A site that combines an exposed β-strand edge, nonpolar side chains and scattered charges poses several chemical problems at once. A partner has to satisfy backbone hydrogen bonds, fit the neighbouring helical surface, and leave each charged group either paired or in water. The target here, a PepSY-like beta-lactamase-inhibitor from Gelidibacter, presented such a site. All structures and changes in binding described below came from computation, not from experiment.

Target sequence: MKTLMIGLFLGLTTLTYAQNLPDQAEQVALNEIIVSSLKNATYFNLVNDPNAPIQAKTLEYEVGKYDIKSAKVYSKNHNEYEVLFEGNYGSILAHFNADGELLKSNEKFEGIRLPENVRIALRDTYPDWKLNTTEYRVNYTLNKDIKRVYEVQLTNDKKKMNLKIDCKGVILNPKNI

Starting minibinder, 63 residues: MKLVTRFVIMGRDSTRADLERLLEKGMRRLEARGYRGLRVQSAEPVFDPDIDHWVVTFTLSYD

Backbone model:
């Protein structure tokens, strides 16, 4: 059945999203208030970085909240469930066990806003290069350290270079120019 | 029959065309991971006020 009720506010959609500063602040505060009630709070507390892109944080919240036992696909015949969580800027592929515990996840977001410290590190190291593309990746496995990285492409005229930066702003594969 | 759940979030003012675009994009991602014969079994939209977004749960079958 293709009936989907989505409201469209004609003519003001772009302006509404451009004025999201108060909403962004409220969303961060709301997430802090409700984290303790999440089905997978351990996952959320480890992967959710206050400085990370808002689209990643929003989708990570939905992963932490998700209860596989309430899903229509739930069956006692399965020991593991794979769920794809998708938003406009990226996705999280998550694996849950039958008890609803998140075993692992892989996420990738593109076209996102880099944290300030990452932007500063790139500008200080490569001041004559322009930021072209951005990507945010997180790999989580239960009881293991998370892997978190920003990947960017910088351009200078017709030249391109690809860099990986951690959440502390350390460029992991610097290029000598 | 094998089933997979696809969970999509969309902004409050998202359109049906936005949903269809995200569904197609997600099916391509699942196909690249080796899922074959993907078919939509159900779609359940629910507005989540905690994040001010629509959440659409797709149940997909595959071979």
């Amino acid at each position: 059945m293709k009936t989907l009720m989505i409201g469209l506010f004609l003519g003001l959609t772009t302006l509404t999203y451009a004025q999201n500063l108060p909403d962004q602040a409220e969303q961060v505060a709301l997430n802090e208030i409700i984290v303790s009630s999440l089905k997978n709070a351990t996952y959320f507390n480890l992967v959710n970085d206050p400085n990370a892109p808002i689209q990643a944080k929003t989708l990570e919240y939905e992963v932490g909240k998700y209860d596989i036992k309430s899903a229509k696909v739930y069956s006692k015949n399965h020991n593991e469930y794979e769920v794809l969580f998708e938003g406009n800027y990226g996705s999280i592929l998550a694996h849950f066990n039958a008890d609803g515990e998140l075993l692992k996840s892989n996420e990738k977001f593109e076209g996102i806003r880099l944290p300030e410290n990452v932007r500063i590190a790139l500008r200080d190291t490569y001041p004559d290069w322009k930021l072209n593309t951005t990507e945010y990746r997180v790999n989580y496995t239960l009881n293991k350290d998370i892997k978190r990285v920003y990947e960017v492409q910088l351009t200078n005229d017709k030249k391109k270079m690809n860099l990986k930066i951690d959440c502390k702003g350390v460029i992991l594969n610097p290029k000598n120019i | 029959m094998k089933l997979v759940t696809r969970f999509v979030i969309m902004g409050r003012d998202s359109t049906r065309a936005d949903l269809e675009r995200l569904l197609e994009k997600g099916m391509r991602r699942l196909e690249a991971r080796g899922y074959r014969g993907l078919r939509v079994q159900s779609a359940e939209p629910v507005f989540d006020p905690d994040i001010d977004h629509w959440v659409v749960t797709f149940t997909l079958s595959y071979d």

In the starting model, the binder's first strand paired with the target's strand edge, with Thr5, Phe7 and Ile9 making backbone hydrogen bonds along target Leu84 and Glu86. The binder's first helix lay over the same region, where its Arg29 and Arg33 formed salt bridges with target Glu86 and Glu82, respectively. A binder loop bearing Asp50 and Ile51 met the target helix around Tyr61. Each step applied a mutation to the running best, which at first was this design.

## Step 1: Position 55, third strand

Val55His scored below the starting design and was set aside. The valine had only grazed target Glu62, and with histidine the binder could not be placed reliably. A larger, polar ring may have fitted poorly where a compact, strand-favouring side chain had been.

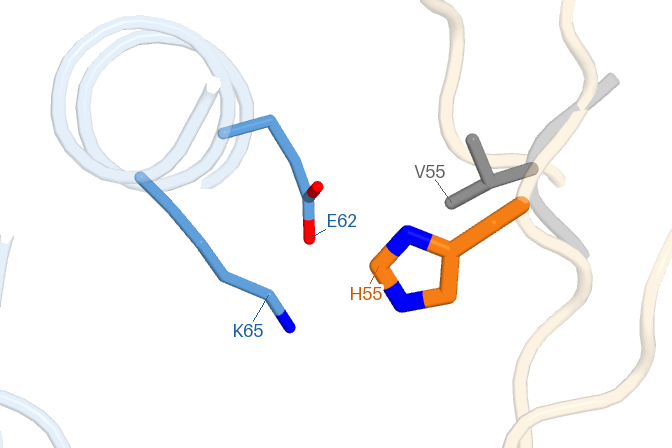
Val55His laid onto the earlier pose, with the old side chain in gray, the new one in orange, and target Glu62 and Lys65 in blue. In every panel, a dashed line is a polar contact in that particular model; the text follows the consensus of the predictions, so the two can differ.

## Step 2: Position 30, first helix

Leu30Ala brought a large predicted loss. The binder's leucine had rested against target Leu84, and the alanine variant yielded no trustworthy model of the complex. A methyl group cannot fill the space of a leucine, so the mutation probably opened a gap in the nonpolar packing.

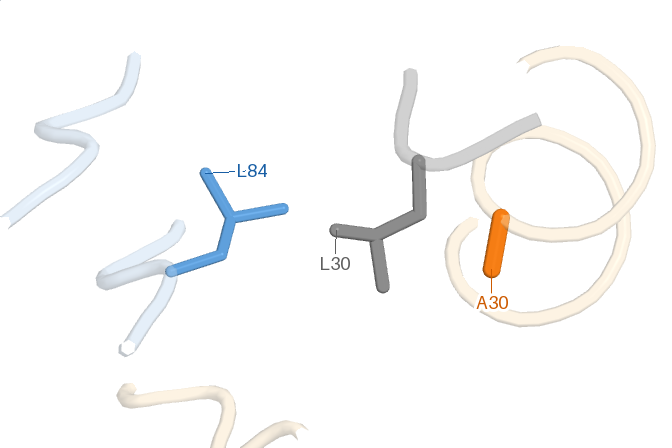
Leu30Ala in the binder, shown with target Leu84.

## Step 3: Position 4, first strand

With Val4Leu, the design scored below the running best. Valine had made marginal contact with target Glu82, too little to explain the result, and the variant's placement was uncertain. Losing a β-branched residue may have unsettled the strand that paired with the target.

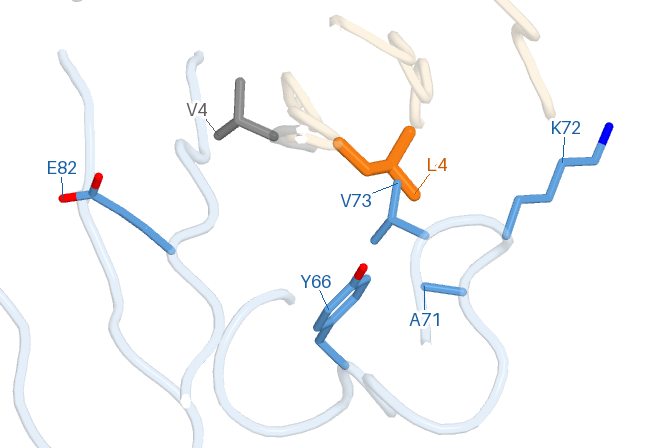
Val4Leu laid onto the earlier pose, with target Tyr66, Ala71, Lys72, Val73 and Glu82.

## Step 4: Position 44, second strand

A predicted loss followed Glu44Trp. The glutamate had lain against target Lys72 and formed a salt bridge with it, whereas no dependable pose emerged for the variant. Removal of the complementary charge, the bulk of the indole ring, or both could have been responsible.

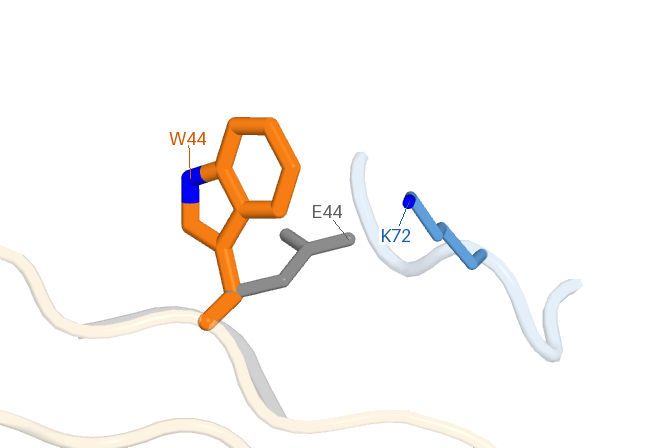
Glu44Trp laid onto the earlier pose, with target Lys72.

## Step 5: Position 22, first helix

Leu22Asn scored below the starting design, which remained the running best. Leucine had packed against Asn88 in a target loop, and the variant could not be positioned with confidence. Although an amide might seem a natural partner for another amide, leucine's nonpolar surface and stronger helix preference probably served better here.

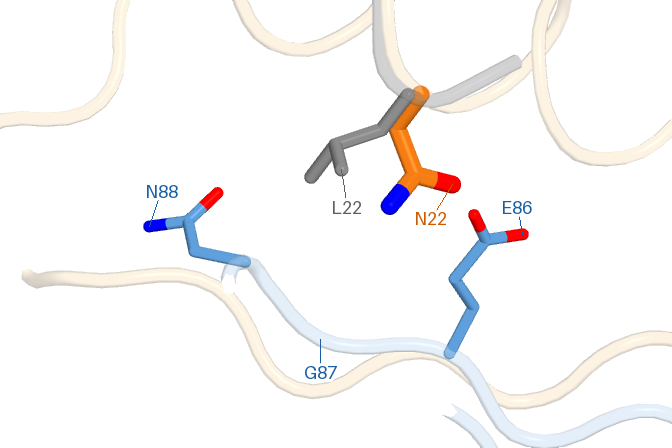
Leu22Asn laid onto the earlier pose, with target Glu86, Gly87 and Asn88.

## Step 6: Position 7, first strand

Phe7Val produced a large predicted gain and became the running best. Phenylalanine had touched target Glu62, Tyr66 and Phe85. Valine gave up the Glu62 contact but kept both aromatic partners, along with the backbone hydrogen bonds to target Leu84 and Glu86. The binder shifted, and its Ile9 came to pack against target Phe85.

The ring had probably been too bulky for its place between the target's strand and helix. A smaller residue well suited to β-structure may have let the whole strand settle more snugly, even though that residue itself touched less of the target.

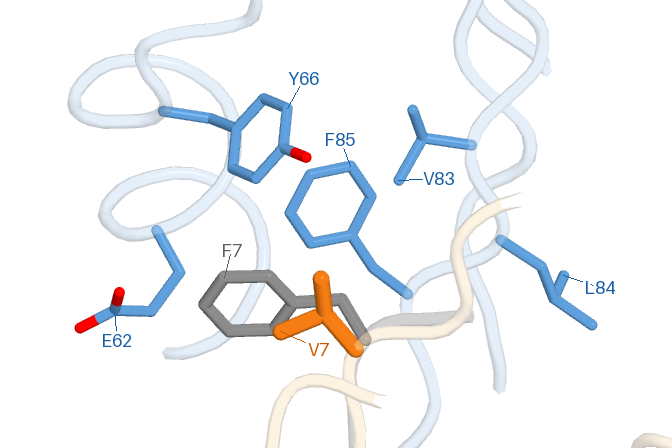
Phe7Val, shown with target Glu62, Tyr66, Val83, Leu84 and Phe85.

## Step 7: Position 8, first strand

Val8Asn scored far below the new running best and was dropped. Both side chains merely brushed target Glu86, but the pose changed. Binder Thr5 gained contact with target Val73 while losing its backbone hydrogen bond to Leu84, and binder Ile9 and Leu22 parted from target Phe85 and Gly87, respectively. Asparagine favours strands much less than valine does, so it may have disturbed the geometry on which those contacts depended.

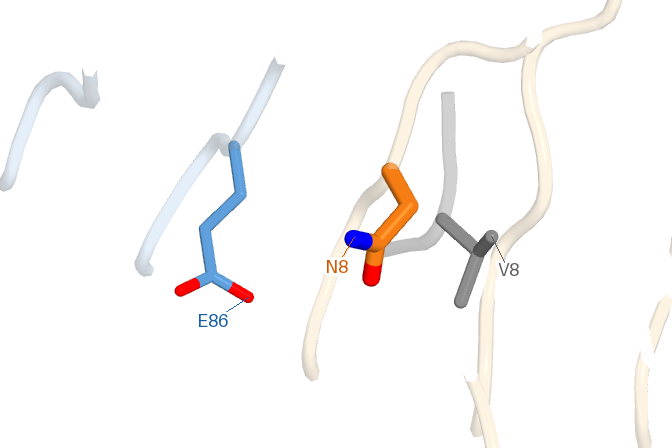
Val8Asn with target Glu86, the old binder laid onto the new pose.

## Step 8: Position 6, first strand

Arg6Leu scored above the running best and was carried forward with Phe7Val. Arginine had formed a salt bridge with target Glu86, whereas leucine packed against target Leu84. In the adjusted pose, binder Lys25 and Arg29 lay against Glu86, and binder Arg21 hydrogen-bonded to target Asn88. Binder Val7 lost contact with target Tyr66, as did binder His53 with target Thr58.

An exposed salt bridge often contributes little, because both charges are already well solvated, and Glu86 had another partner in Arg29. Covering more of Leu84 was plausibly the better use of this position.

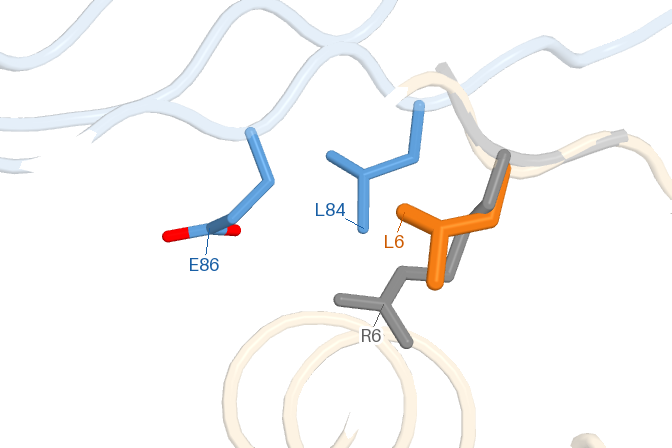
Arg6Leu with target Leu84 and Glu86, the old binder laid onto the new pose.

## Step 9: Position 48, second strand

Asp48Asn scored about level with the running best and was not retained. Aspartate had formed a salt bridge with target Lys65 while sitting close to the like charge of target Glu62. Asparagine, in a shifted pose, hydrogen-bonded to Glu62 instead. The relieved repulsion and new bond may have roughly offset the lost attraction.

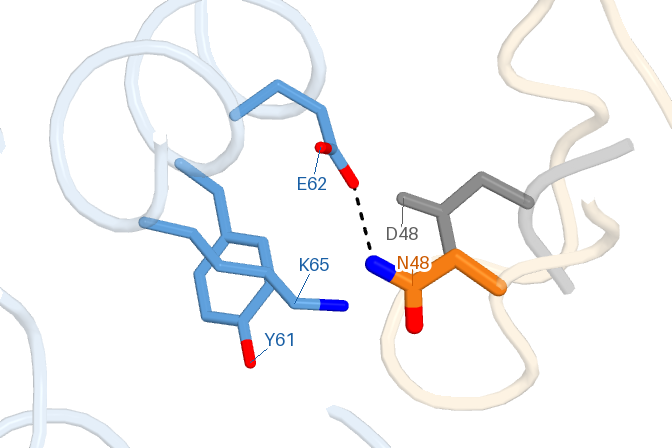
Asp48Asn, shown with target Tyr61, Glu62 and Lys65.

## Step 10: Position 49, loop

Pro49His gave neither a predicted gain nor a loss. Neither residue held a steady contact with the target, although the pose moved and binder His53 regained its contact with target Thr58. The loop apparently tolerated the loss of proline's rigidity, but the running best stayed as it was.

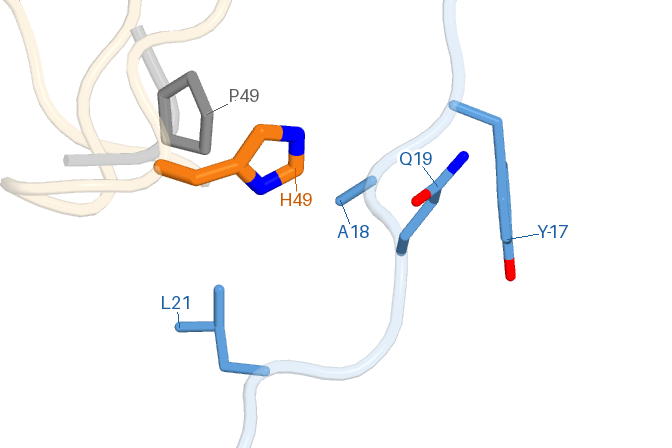
Pro49His, shown with target Tyr17, Ala18, Gln19 and Leu21.

## Step 11: Position 45, second strand

Predicted binding was essentially unchanged by Pro45Ala, which was not kept. The position lacked a lasting target contact in both forms, while binder His53 again reached target Thr58. Replacing a proline can make a strand more regular, but no benefit was evident here.

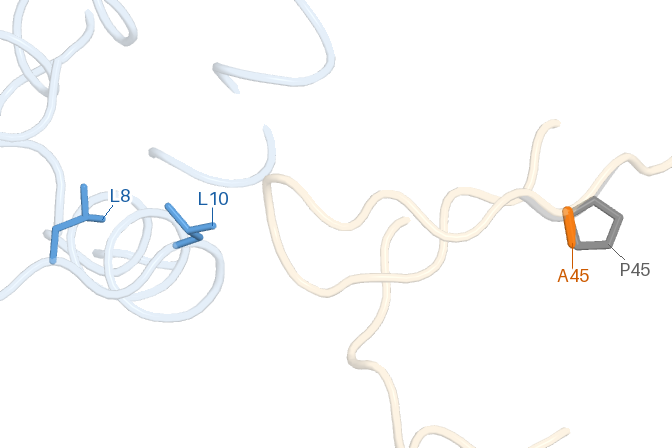
Pro45Ala, shown with target Leu8 and Leu10.

## Step 12: Position 47, second strand

Phe47Tyr scored on a par with the running best, so phenylalanine stayed. The pose shifted, but neither ring engaged the target consistently. The added hydroxyl presumably found no partner across the interface.

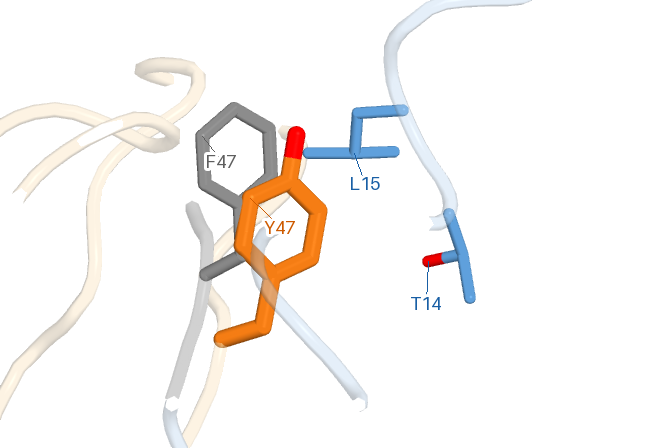
Phe47Tyr, shown with target Thr14 and Leu15.

## Step 13: Position 14, loop

Ser14Leu made no appreciable difference to the prediction and was set aside. Serine had no stable target contact, whereas leucine, in an altered pose, met target Phe9. That residue lay in the nonpolar N-terminal stretch outside the main site, and the contact may have been incidental.

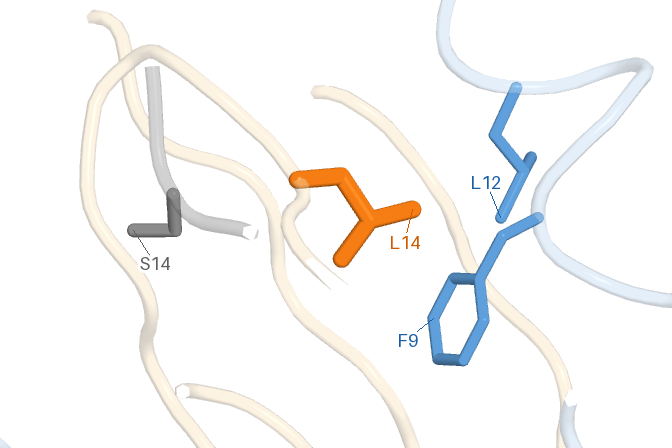
Ser14Leu with target Phe9 and Leu12, the old binder laid onto the new pose.

## Step 14: Position 48 revisited

Asp48Glu scored about the same as the running best and was not adopted. The longer acid kept both the salt bridge to target Lys65 and the unfavourable proximity to target Glu62. As the pose moved, binder Asp50 lost its packing and hydrogen bond with target Tyr61, at no evident net cost. Together with the asparagine variant, this suggested that neither charge nor exact length was decisive at position 48.

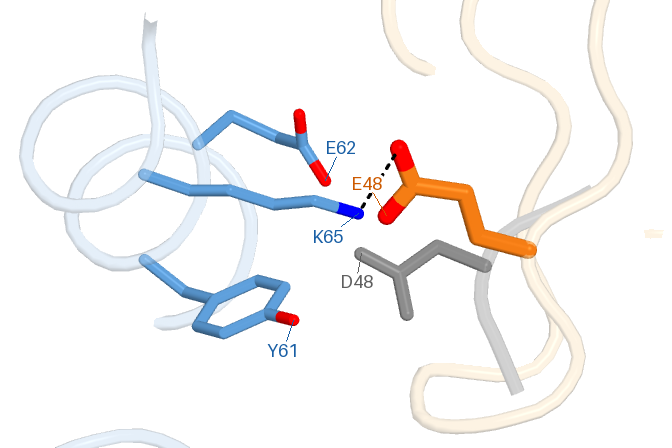
Asp48Glu, shown with target Tyr61, Glu62 and Lys65.

## Step 15: Position 14 revisited

The prediction for Ser14Ala was neutral, and serine remained. Alanine likewise made no persistent target contact, though a shift brought binder Leu22 against target Glu86. With serine, leucine and alanine faring alike, this position appeared to contribute little to recognition.

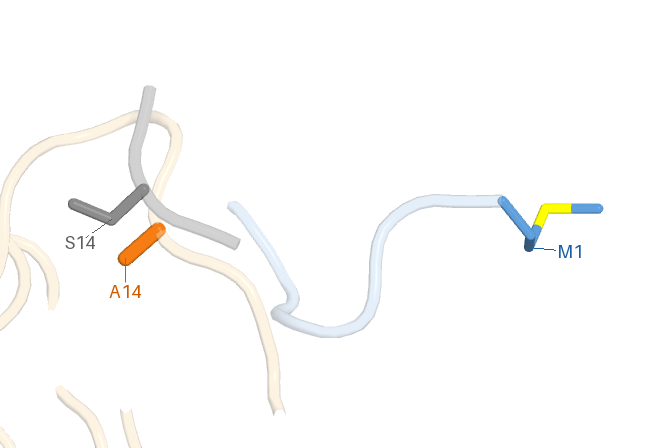
Ser14Ala, shown with target Met1.

## Step 16: Position 5, first strand

Thr5Ile came out even with the running best and was not carried forward. Isoleucine preserved the packing against target Val83 and the backbone hydrogen bond to Leu84, and also reached target Val73. With the pose shifted, binder Arg16 and His53 touched target Leu10 and Thr58, respectively, while binder Arg33 stopped packing against target Glu82. Threonine and isoleucine are both β-branched, and that shared shape may have mattered more than added nonpolar surface.

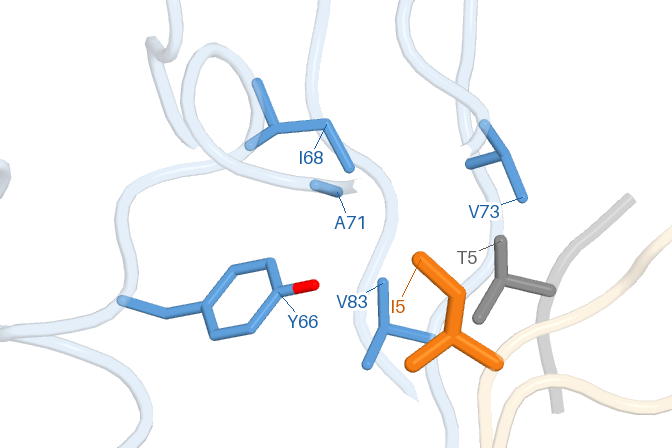
Thr5Ile, shown with target Tyr66, Ile68, Ala71, Val73 and Val83.

## Step 17: Position 54, third strand

No clear predicted gain or loss came from Trp54Leu, and tryptophan was kept. Neither side chain had a regular partner on the target. The binder moved, bringing its His53 onto target Thr58 and taking its Leu22 off target Gly87. The large ring seemed dispensable for the modelled interface.

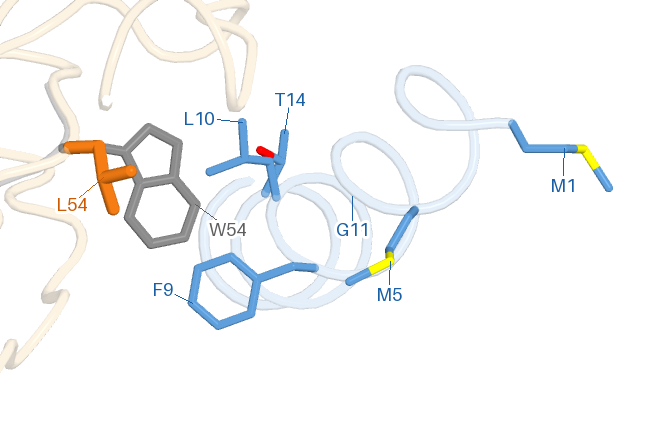
Trp54Leu, shown with target Met1, Met5, Phe9, Leu10, Gly11 and Thr14.

## Step 18: Position 53, third strand

His53Asn scored level with the running best and did not replace it. Histidine and asparagine each only skimmed target Thr58. Elsewhere, binder Ile9 lost its contact with target Glu62, apparently without consequence.

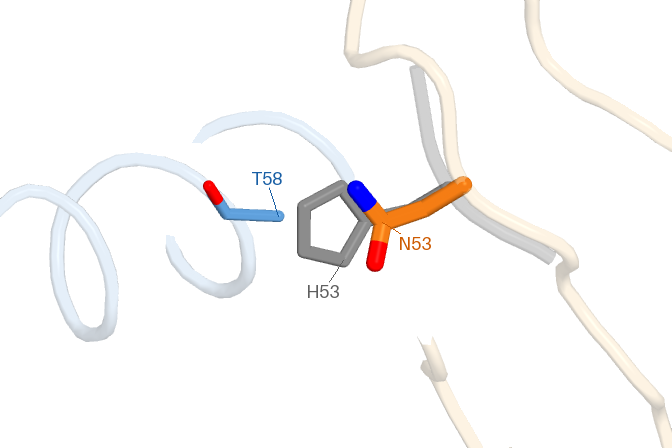
His53Asn, shown with target Thr58.

## Step 19: Position 53 revisited

His53Asp also left predicted binding about where it was and was not retained. Aspartate made the same glancing contact with target Thr58, and binder Ile9 again parted from target Glu62. Tolerance of a ring, an amide and an acid suggested a solvent-exposed position at the rim of the interface.

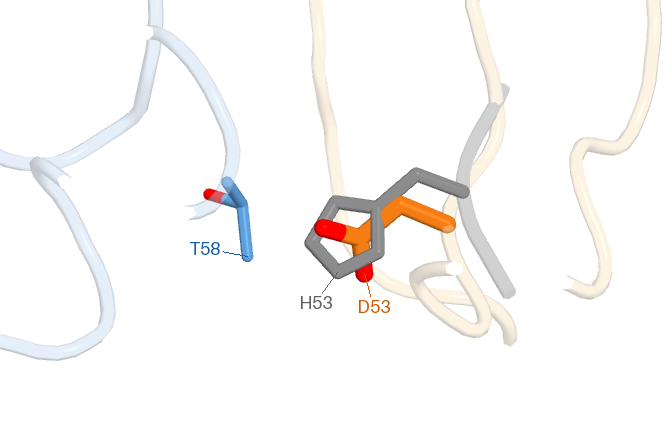
His53Asp, shown with target Thr58.

## The best design and the preferences of the site

The best design overall was Arg6Leu/Phe7Val, which scored far above the start and had a confidently predicted interface.

Final sequence: MKLVTLVVIMGRDSTRADLERLLEKGMRRLEARGYRGLRVQSAEPVFDPDIDHWVVTFTLSYD

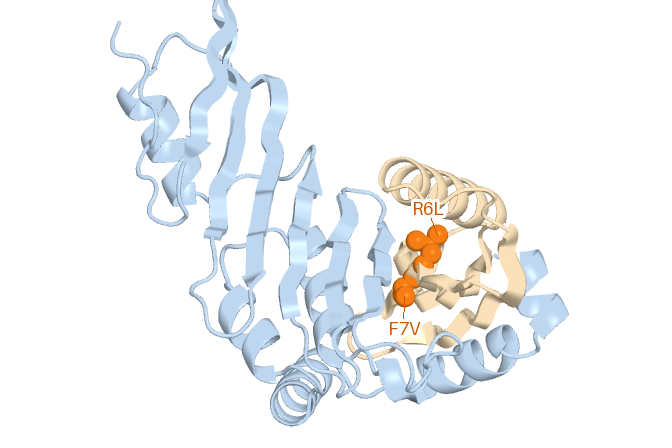
The whole final complex, with the target in pale blue, the binder in pale orange, and the side chains of Arg6Leu/Phe7Val as orange spheres.

The predictions favoured a binder built around strand pairing, with positions 5, 7 and 9 hydrogen-bonding to the backbone of target Leu84 and Glu86. Compact, β-branched side chains suited much of this strand: threonine or isoleucine at 5 against target Val83, and valine at 7 with isoleucine at 9 against target Phe85. Valine was also preferred to the alternatives tried at binder positions 4, 8 and 55, perhaps because it supported the sheet.

Around the strand, the predictions favoured leucines at binder positions 6 and 30 to cover target Leu84, and at 22 to meet target Gly87 and Asn88. Binder Arg29 and Arg33 supplied countercharges for target Glu86 and Glu82, and binder Asp50 and Ile51 met the helical surface, although none of these was varied. The substitutions tried at binder positions 14, 45, 47, 48, 49, 53 and 54 made little difference, even when they added contacts.

The choices to avoid, by these predictions, were a bulky phenylalanine at binder position 7, asparagine at 8 and truncation to alanine at 30. Less severe predicted penalties went with leucine at 4, arginine at 6, asparagine at 22, tryptophan at 44 and histidine at 55. Above all, the models favoured a well-formed, closely fitting strand, with nonpolar cover for target Leu84 and basic residues on the helix beside the target's acids.